# Mutating a nanobody against ribonuclease VapC

The target was ribonuclease VapC from Acidimicrobiia.

Target sequence: MNTVLADGNLLVALVVSEHVHHMEASKWFESSDTRLATCPITEGTLLRFLIREGQTADQALGVLNAIRSQEWHEFWPDELAYDQSMLKGVIGHRQVTDAYLVALARNRNGQLATFDRGLHLLHGEPVIWLKG

Starting nanobody, numbered sequentially along the chain: QVQLQESGGGLVQPGGSLRLSCAASGRTLIVYDMSWFRQAPGKEREFVAVAEWIGGGTFYADSVQGRFTVSRDDAKNTVYLQMNSLKPEDTAVYYCAIHSYLSPRDNADYWGQGTQVTVSA

Modelled complex:
């Protein structure tokens, strides 16, 4: 069984019906046999988004706990330190977290799914680009 | 793909009871609510009840409040509708539906094929 880390935006898209990519994310997830990983960085993105949209912290955590209870879910700790190889090709400040997520996926012999074409172009093979 | 299969419909006398079931098969949404809708001939489909995943809340249309009970078994991906004190106006095709989190109640991600409930003497 293949395991894929969802980037923060994809995780939000999978959960929230009003996300612009919800339909696309849902179709991808429902048609695949992959396990879906989360890590503290992506989980934090989901929590922050839900609270910004008016959910209480308890409600937001409830959503996260529902995800964590699924048989397809894997938790990946943010256990890597930043280093030179991880930041190879990074030229903008907005690319730093994405590079870390790619490294985490590589470390797990898995993949990272994203709607970000630039991330796919920069990093190649471990990145699955979900076209619109 | 997600498929929803309703069962438990049939013919029943006024005042009677029925229990509908709807099982989701295939890989479903990450987090979802399960609901029941119904459509009588010549009318628009209307909300009946919802069982929310987060918080475990249940909500009902005014027309069925106190007579119908919705529940879910998350281990089986199944939602149930216990219908008591049935009336002729409850006659309809009953559909189950799955909604992603924060979805409007009338805008479901997936719909079942429906099961007929007929209440007549």
């Amino acid at each position: 069984m293949n395991t894929v880390l969802a980037d923060g935006n994809l995780l939000v898209a999978l959960v929230v019906s009003e996300h612009v990519h919800h339909m696309e994310a849902s179709k991808w997830f429902e048609s695949s046999d992959t396990r879906l990983a989360t890590c503290p960085i992506t989980e934090g993105t989901l929590l922050r988004f839900l609270i910004r949209e008016g959910q209480t912290a308890d409600q937001a955590l409830g959503v996260l706990n529902a995800i964590r209870s699924q048989e397809w879910h894997e938790f990946w700790p943010d256990e890597l330190a930043y280093d030179q190889s991880m930041l190879k090709g990074v030229i903008g400040h907005r690319q730093v977290t994405d590079a870390y997520l790619v490294a985490l996926a590589r470390n797990r012999n898995g993949q990272l799914a994203t709607f970000d074409r630039g991330l796919h172009l920069l990093h190649g093979e471990p990145v699955i680009w979900l076209k619109g | 793909q997600v498929q929803l299969q309703e069962s438990g419909g049939g013919l029943v006398q006024p005042g009677g009871s029925l229990r509908l079931s709807c099982a989701a098969s295939g890989r479903t949404l990450i987090v979802y609510d399960m609901s029941w809708f119904r459509q009588a001939p010549g009318k628009e489909r209307e909300f009946v009840a919802v069982a929310e995943w987060i918080g475990g809340g249940t909500f009902y249309a005014d027309s069925v409040q106190g007579r119908f009970t919705v529940s879910r078994d998350d281990a089986k991906n199944t939602v149930y509708l216990q219908m008591n004190s049935l009336k002729p106006e409850d006659t309809a095709v009953y559909y189950c539906a799955i909604h992603s989190y924060l979805s409007p109640r009338d805008n479901a991600d997936y719909w079942g094929q429906g099961t007929q409930v007929t209440v007549s003497a």

All structures and binding outcomes here came from computed predictions, and none was measured.

## Step 1: R27I and I30T

With R27I and I30T in CDR1, the nanobody was predicted to bind worse than the starting design, which remained the baseline. Binder R27 had hydrogen-bonded to the backbone of target S32 and T34, while binder I30 lay against target L14, F29, I67 and W72. The variant could not be placed reliably. Removing both a hydrogen-bond donor and a hydrophobic anchor may have loosened the loop.

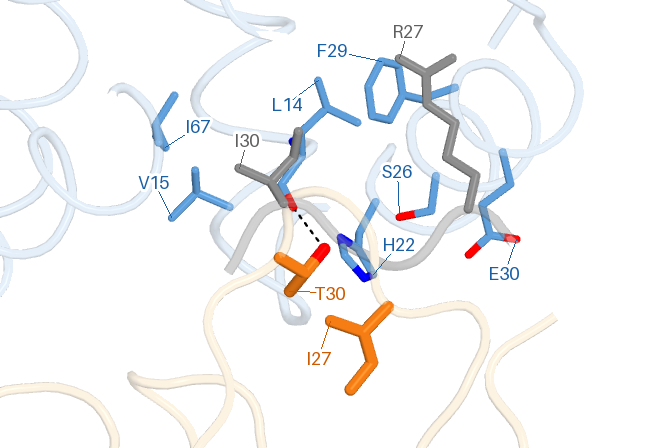
R27I and I30T near target L14, F29, E30 and I67, with old side chains gray, new ones orange and target residues blue. Here and below, any dashes link polar atoms that lie close in one sampled model; some don't hold up in repeat predictions, and the text doesn't count them.

## Step 2: T28L and I30G

The CDR1 mutations T28L and I30G gave a higher predicted affinity and entered the baseline. Binder T28 had only grazed the target, whereas L28 made a backbone hydrogen bond to target W72. Glycine gave up the hydrophobic contacts of I30, but neighboring binder L29 now met target L14, V15 and W72. The flexible glycine may have let the loop rearrange so that leucine took over this patch, although neither mutation was tested alone.

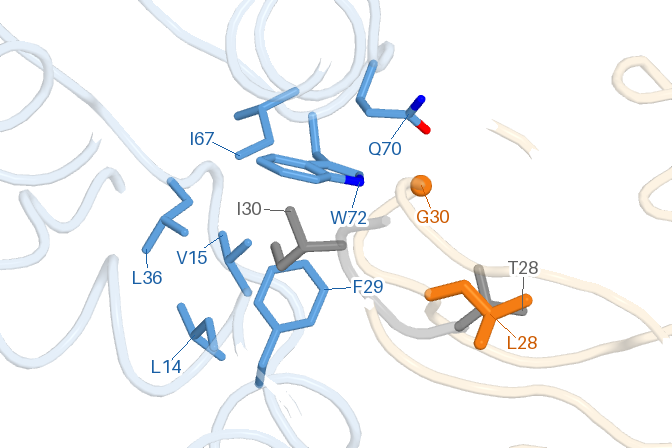
T28L and I30G beside target L14, V15, F29 and W72.

## Step 3: S100D

S100D, in CDR3, scored far below the baseline and was dropped. The serine had rested against target S17 and hydrogen-bonded to target H22. With aspartate, the model found no dependable binding arrangement. A larger, charged group was probably hard to accommodate where a small hydroxyl had fitted.

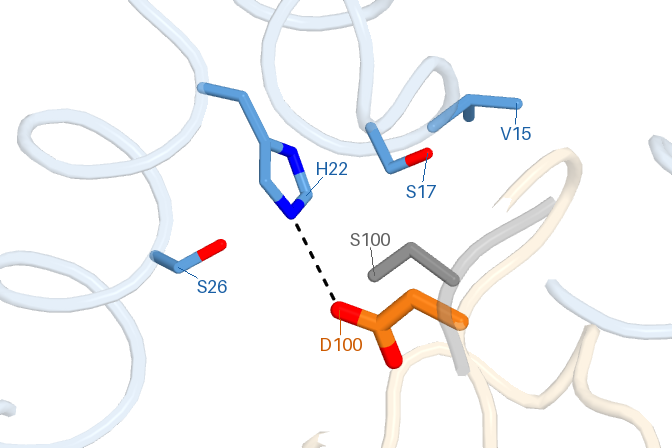
S100D with target V15, S17, H22 and S26.

## Step 4: I54V

The CDR2 mutation I54V left predicted affinity about the same and was not kept. Isoleucine had contacted target G62 and V63, while valine touched Q59 on the same helix. This position seemed to tolerate a slightly smaller branched side chain.

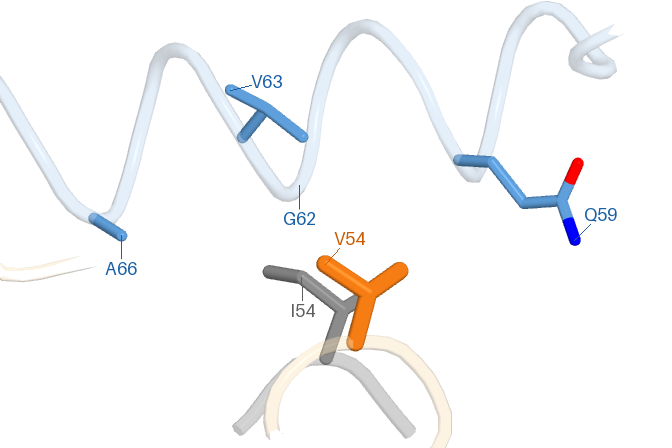
I54V next to target Q59, G62, V63 and A66.

## Step 5: Y101I, S103N and N107Y

Together, Y101I, S103N and N107Y in CDR3 scored about level with the baseline, which stayed unchanged. Isoleucine retained the backbone hydrogen bonds to target V15 and S17 but lost the tyrosine's contacts with L50, Q55 and V63. Binder N103 added a hydrogen bond to target S17, which Y107 merely brushed. In CDR2, W53 gained target G62 and V63, and I54 traded G62 for Q55. Such gains may have offset the loss of the tyrosine.

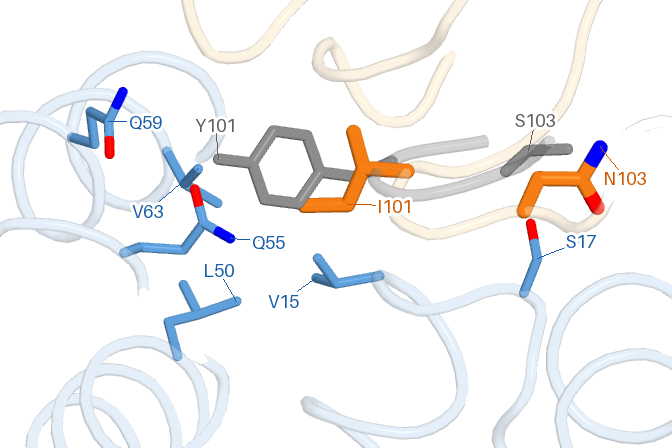
Y101I and S103N among target V15, S17, L50, Q55 and V63.

## Step 6: Y101W

For Y101W alone, predicted affinity was lower, and the baseline kept tyrosine. Its ring had lain against target V15, L50 and V63, and it had hydrogen-bonded to Q55. The tryptophan variant had no trustworthy modelled position. Its wider ring, lacking the hydroxyl, may have suited this site less well.

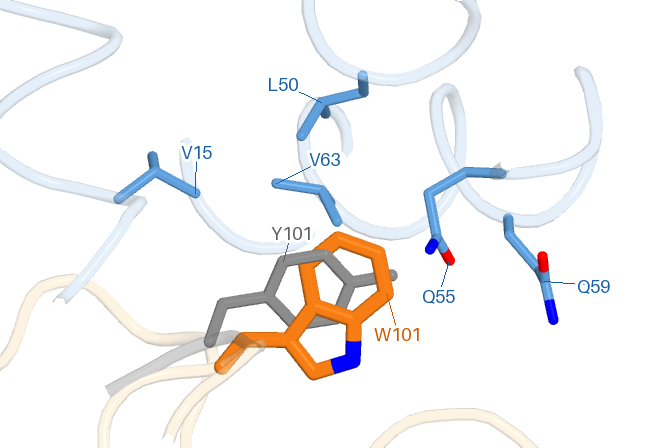
Y101W with target V15, L50, Q55 and V63.

## Step 7: Y101H

The nanobody carrying Y101H was predicted to bind far worse and was set aside. Again the placement on the target was uncertain. Histidine is shorter and more polar than tyrosine, so it probably could not both cover the hydrophobic surface and reach target Q55. An aromatic ring alone did not appear sufficient.

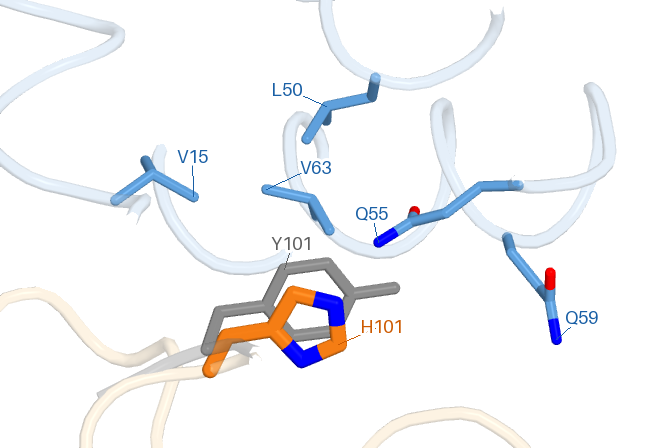
Y101H near target V15, L50, Q55 and V63.

## Step 8: R27K, W53F and S103A

Combining R27K, W53F and S103A, one in each CDR, produced a design that scored above the baseline and replaced it. Lysine preserved the hydrogen bonds to the backbone of target S32 and T34, added another to S32, and lay against F29 and W72, leaving E30 and D33. That suited a side chain with a greasy stem and a donor tip. Binder F53 still met target A66, and A103 touched target S17 as lightly as serine had. Position 27 changed its contacts most, but the gain could not be assigned to one mutation.

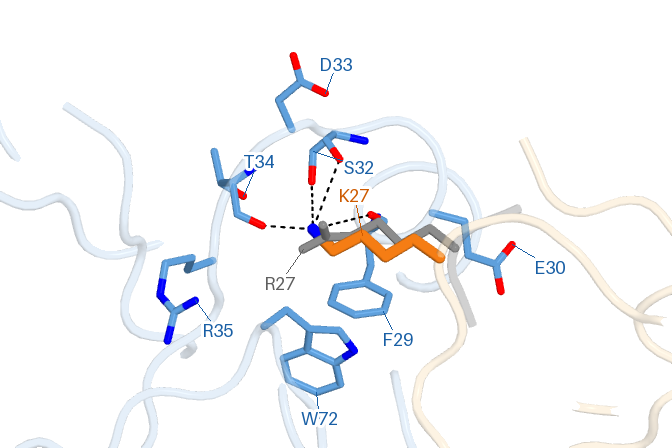
R27K beside target F29, S32, T34 and W72.

## Step 9: S100N

S100N made predicted affinity far lower, so serine stayed. Asparagine kept the contact with target S17 and the hydrogen bond to H22, leaned on H22, and added a hydrogen bond to the backbone of target L14. These contacts did not explain the decline. As with aspartate, the larger group may have crowded a site suited to serine.

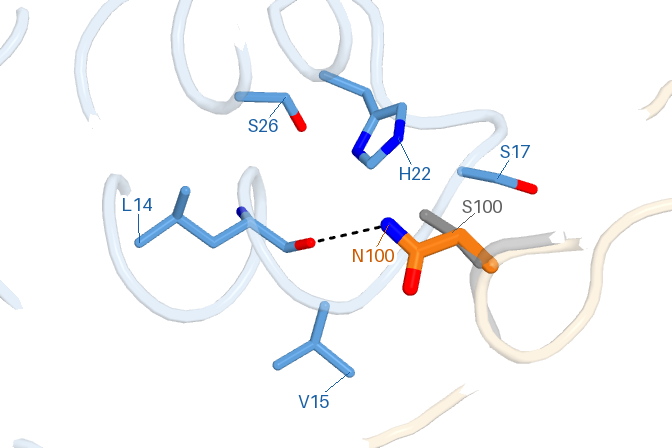
S100N with target L14, V15, S17 and H22.

## Step 10: Y101W

On the updated baseline, Y101W was predicted to bind far worse and was not retained. Tryptophan touched target L50 and Q55 and kept the backbone bond to S17, but lost the packing against V15 and V63 and the hydrogen bond to Q55. Binder I54 also left target G62. New backbone bonds from binder L102 and A103 to target S17 apparently did not compensate for a poorer ring fit.

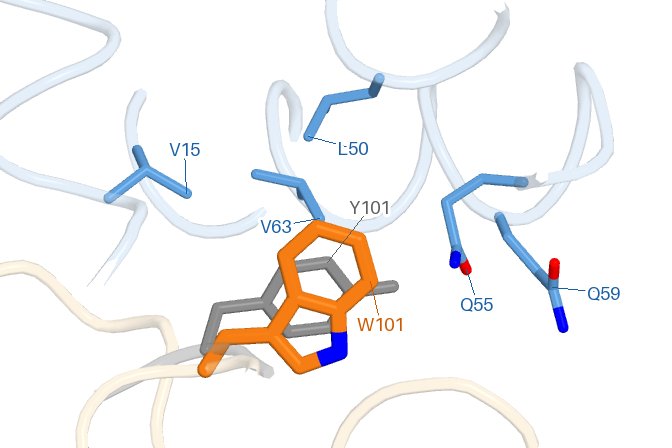
Y101W among target V15, L50, Q55, Q59 and V63.

## Step 11: V31I and L102V

The pair V31I in CDR1 and L102V in CDR3 scored below the baseline and was discarded. Position 31 moved from target V63 to A66, I67, Q70 and W72, while position 102 exchanged its contact with target Q55 for a backbone bond to S17. CDR1 formed some new contacts, but binder L28 lost its bond to target W72 and binder L29 left target L14. Disturbing the loop's seating may have cost more than the extra contacts returned.

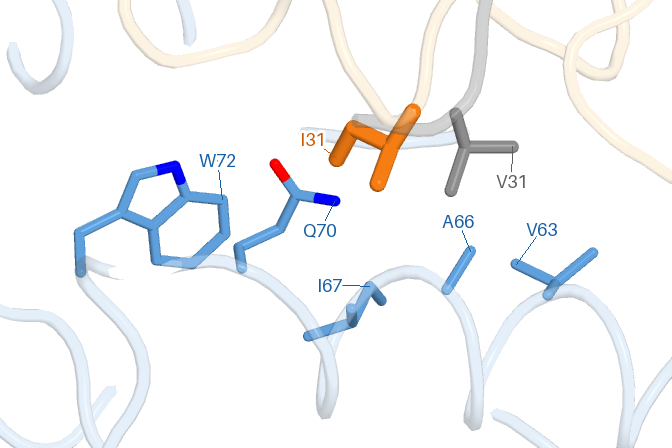
V31I near target V63, A66, I67, Q70 and W72.

## Step 12: G30R, Y101L and N107Y

With G30R, Y101L and N107Y, predicted affinity was far lower, and the baseline stood. Binder R30 reached target Q70, and Y107 found no stable partner. Leucine kept target V15 and V63 but lost L50 and Q55. Since a similar loss had been tolerated in step 5, with different companions, restricting CDR1 by replacing its glycine may also have contributed.

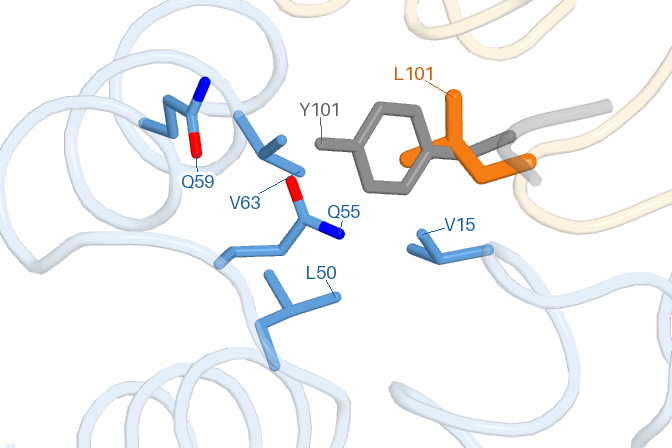
Y101L beside target V15, L50, Q55 and V63.

## Step 13: L29R and L102N

L29R and L102N yielded a variant predicted to bind far worse, and neither was carried forward. Binder L29 had nestled against target L14, V15, F29 and W72, and binder L102 against target Q55. The model could not settle on a complex. Putting a charge into the hydrophobic patch was a plausible cause, though the asparagine's share was unknown.

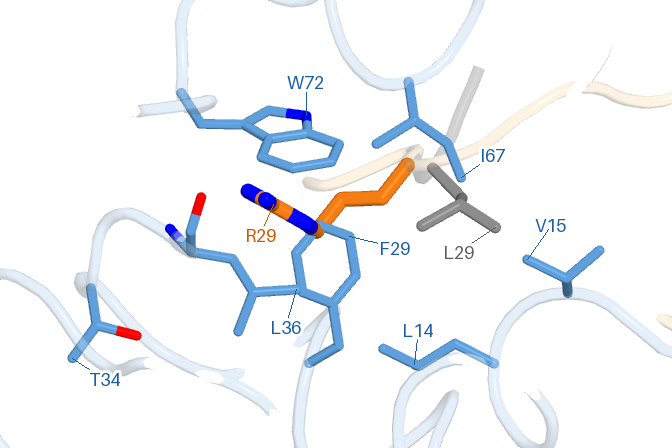
L29R overlaid on the earlier design's pose, with target L14, V15, F29 and W72.

## Step 14: K27T and L28F

After K27T and L28F, the design scored far below the baseline, which was retained. No reliable docking emerged. Threonine was probably too short to reproduce lysine's bonds to target S32 and T34, echoing the short isoleucine in step 1. Phenylalanine might also have upset the backbone bond from position 28 to target W72.

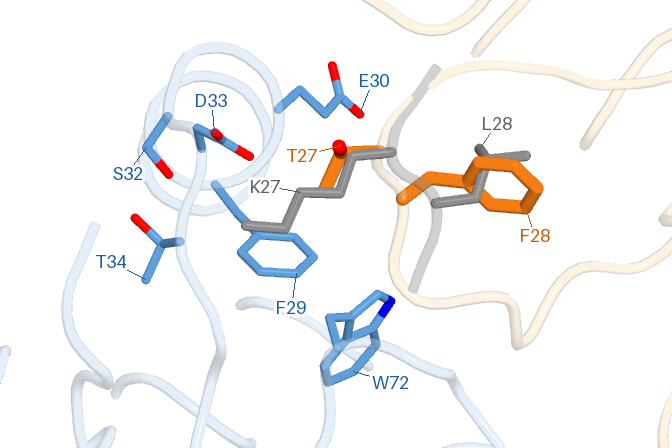
K27T and L28F near target F29, S32, T34 and W72.

## Step 15: F53S, Y101W and N107H

Predicted affinity was lower for F53S, Y101W and N107H together, and the baseline did not change. Serine lost the ring's contact with target A66, and H107 made no lasting contact. Tryptophan covered target V15, L50, Q55 and V63 this time, but without the hydrogen bonds to S17 and Q55. Binder D109 also lost its bond to target H22. Covering the same surface seemed insufficient without these polar links, although the lost ring at position 53 may have mattered too.

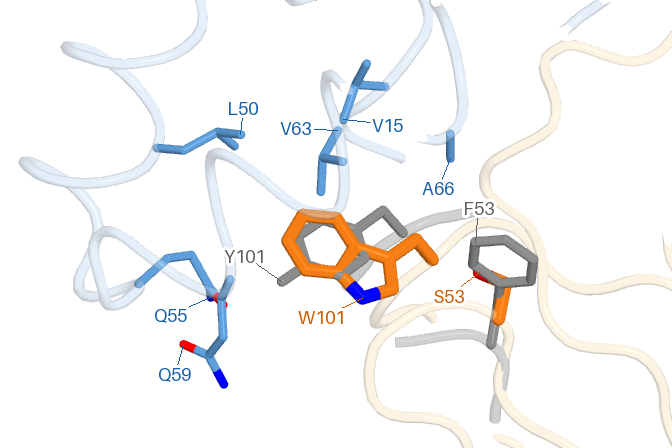
F53S and Y101W with target V15, L50, Q55, V63 and A66.

## Step 16: V31I, I54L and S100F

The combination of V31I, I54L and S100F was predicted to bind far worse and was dropped. Binder I31 added target V15, and L54 kept the isoleucine's partners. Phenylalanine touched target H22 but could not replace serine's hydrogen bond. Binder D109 lost its bond to H22 as well, and binder Y101 its packing against target V15. Bulk at position 100 was the likeliest cause, given the earlier single mutations there.

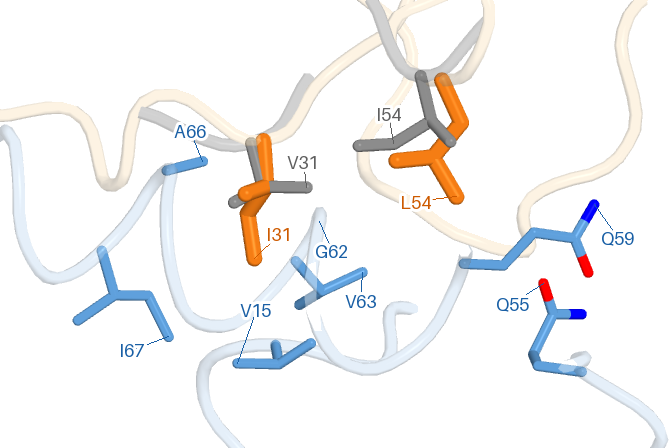
V31I and I54L beside target V15, Q59, G62 and V63.

## Step 17: Y110H

Y110H, at the end of CDR3, gave a higher predicted affinity and joined the baseline. Like tyrosine, histidine lay against target E30 and hydrogen-bonded to it. Binder D109 now sat close to E30, a normally unfavorable pairing of like charges, so the contacts did not account for the gain. A partly protonated histidine might suit these acidic surroundings, but that remained conjecture.

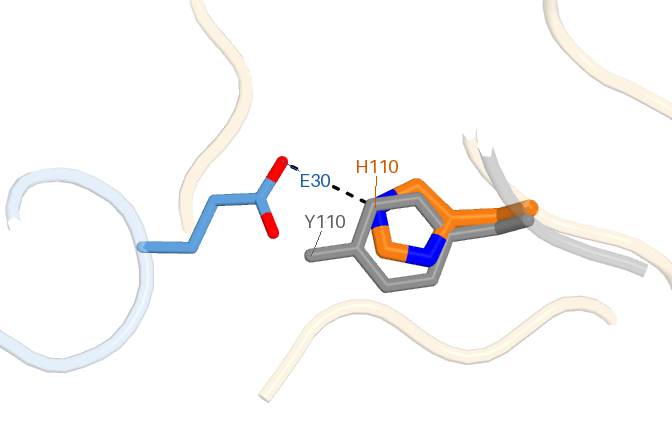
Y110H with target E30.

## The resulting design and the target's preferences

The best design came from step 17 and carried R27K, T28L, I30G, W53F, S103A and Y110H. It was predicted to bind far better than the starting nanobody, with a confidently modelled interface.

Final sequence: QVQLQESGGGLVQPGGSLRLSCAASGKLLGVYDMSWFRQAPGKEREFVAVAEFIGGGTFYADSVQGRFTVSRDDAKNTVYLQMNSLKPEDTAVYYCAIHSYLAPRDNADHWGQGTQVTVSA

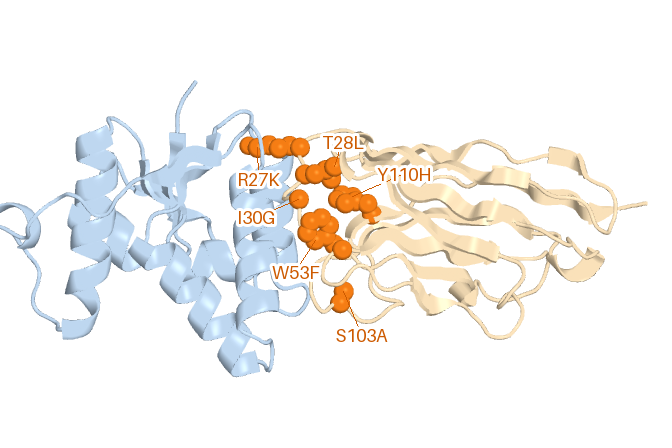
The whole final complex, with the target pale blue, the binder pale orange and side chains that differ from the start shown as orange spheres.

In CDR1, the predictions favored hydrophobic L29 against target L14, V15, F29, I67 and W72, with glycine next to it and the L28 backbone bonded to W72. Position 27 appeared to need a long hydrogen-bond donor, such as lysine, to reach target S32 and T34. In CDR2, F53 and I54 supplied nonpolar contacts along the target helix from Q59 to A66, and valine was tolerated at 54.

In CDR3, they favored small, polar S100 beside target S17 and H22, and Y101 covering target V15, L50 and V63 while hydrogen-bonding to Q55. Binder D109 also bonded to target H22, and histidine was preferred to tyrosine at position 110, opposite target E30.

The clearest changes to avoid were larger residues at position 100 and tryptophan or histidine at 101. Short side chains at 27, arginine at 29 or 30, and isoleucine at 31 were also disfavored, though only in combination with other mutations. Added contacts did not reliably raise predicted affinity, so preserving the fit of these anchors appeared to matter more.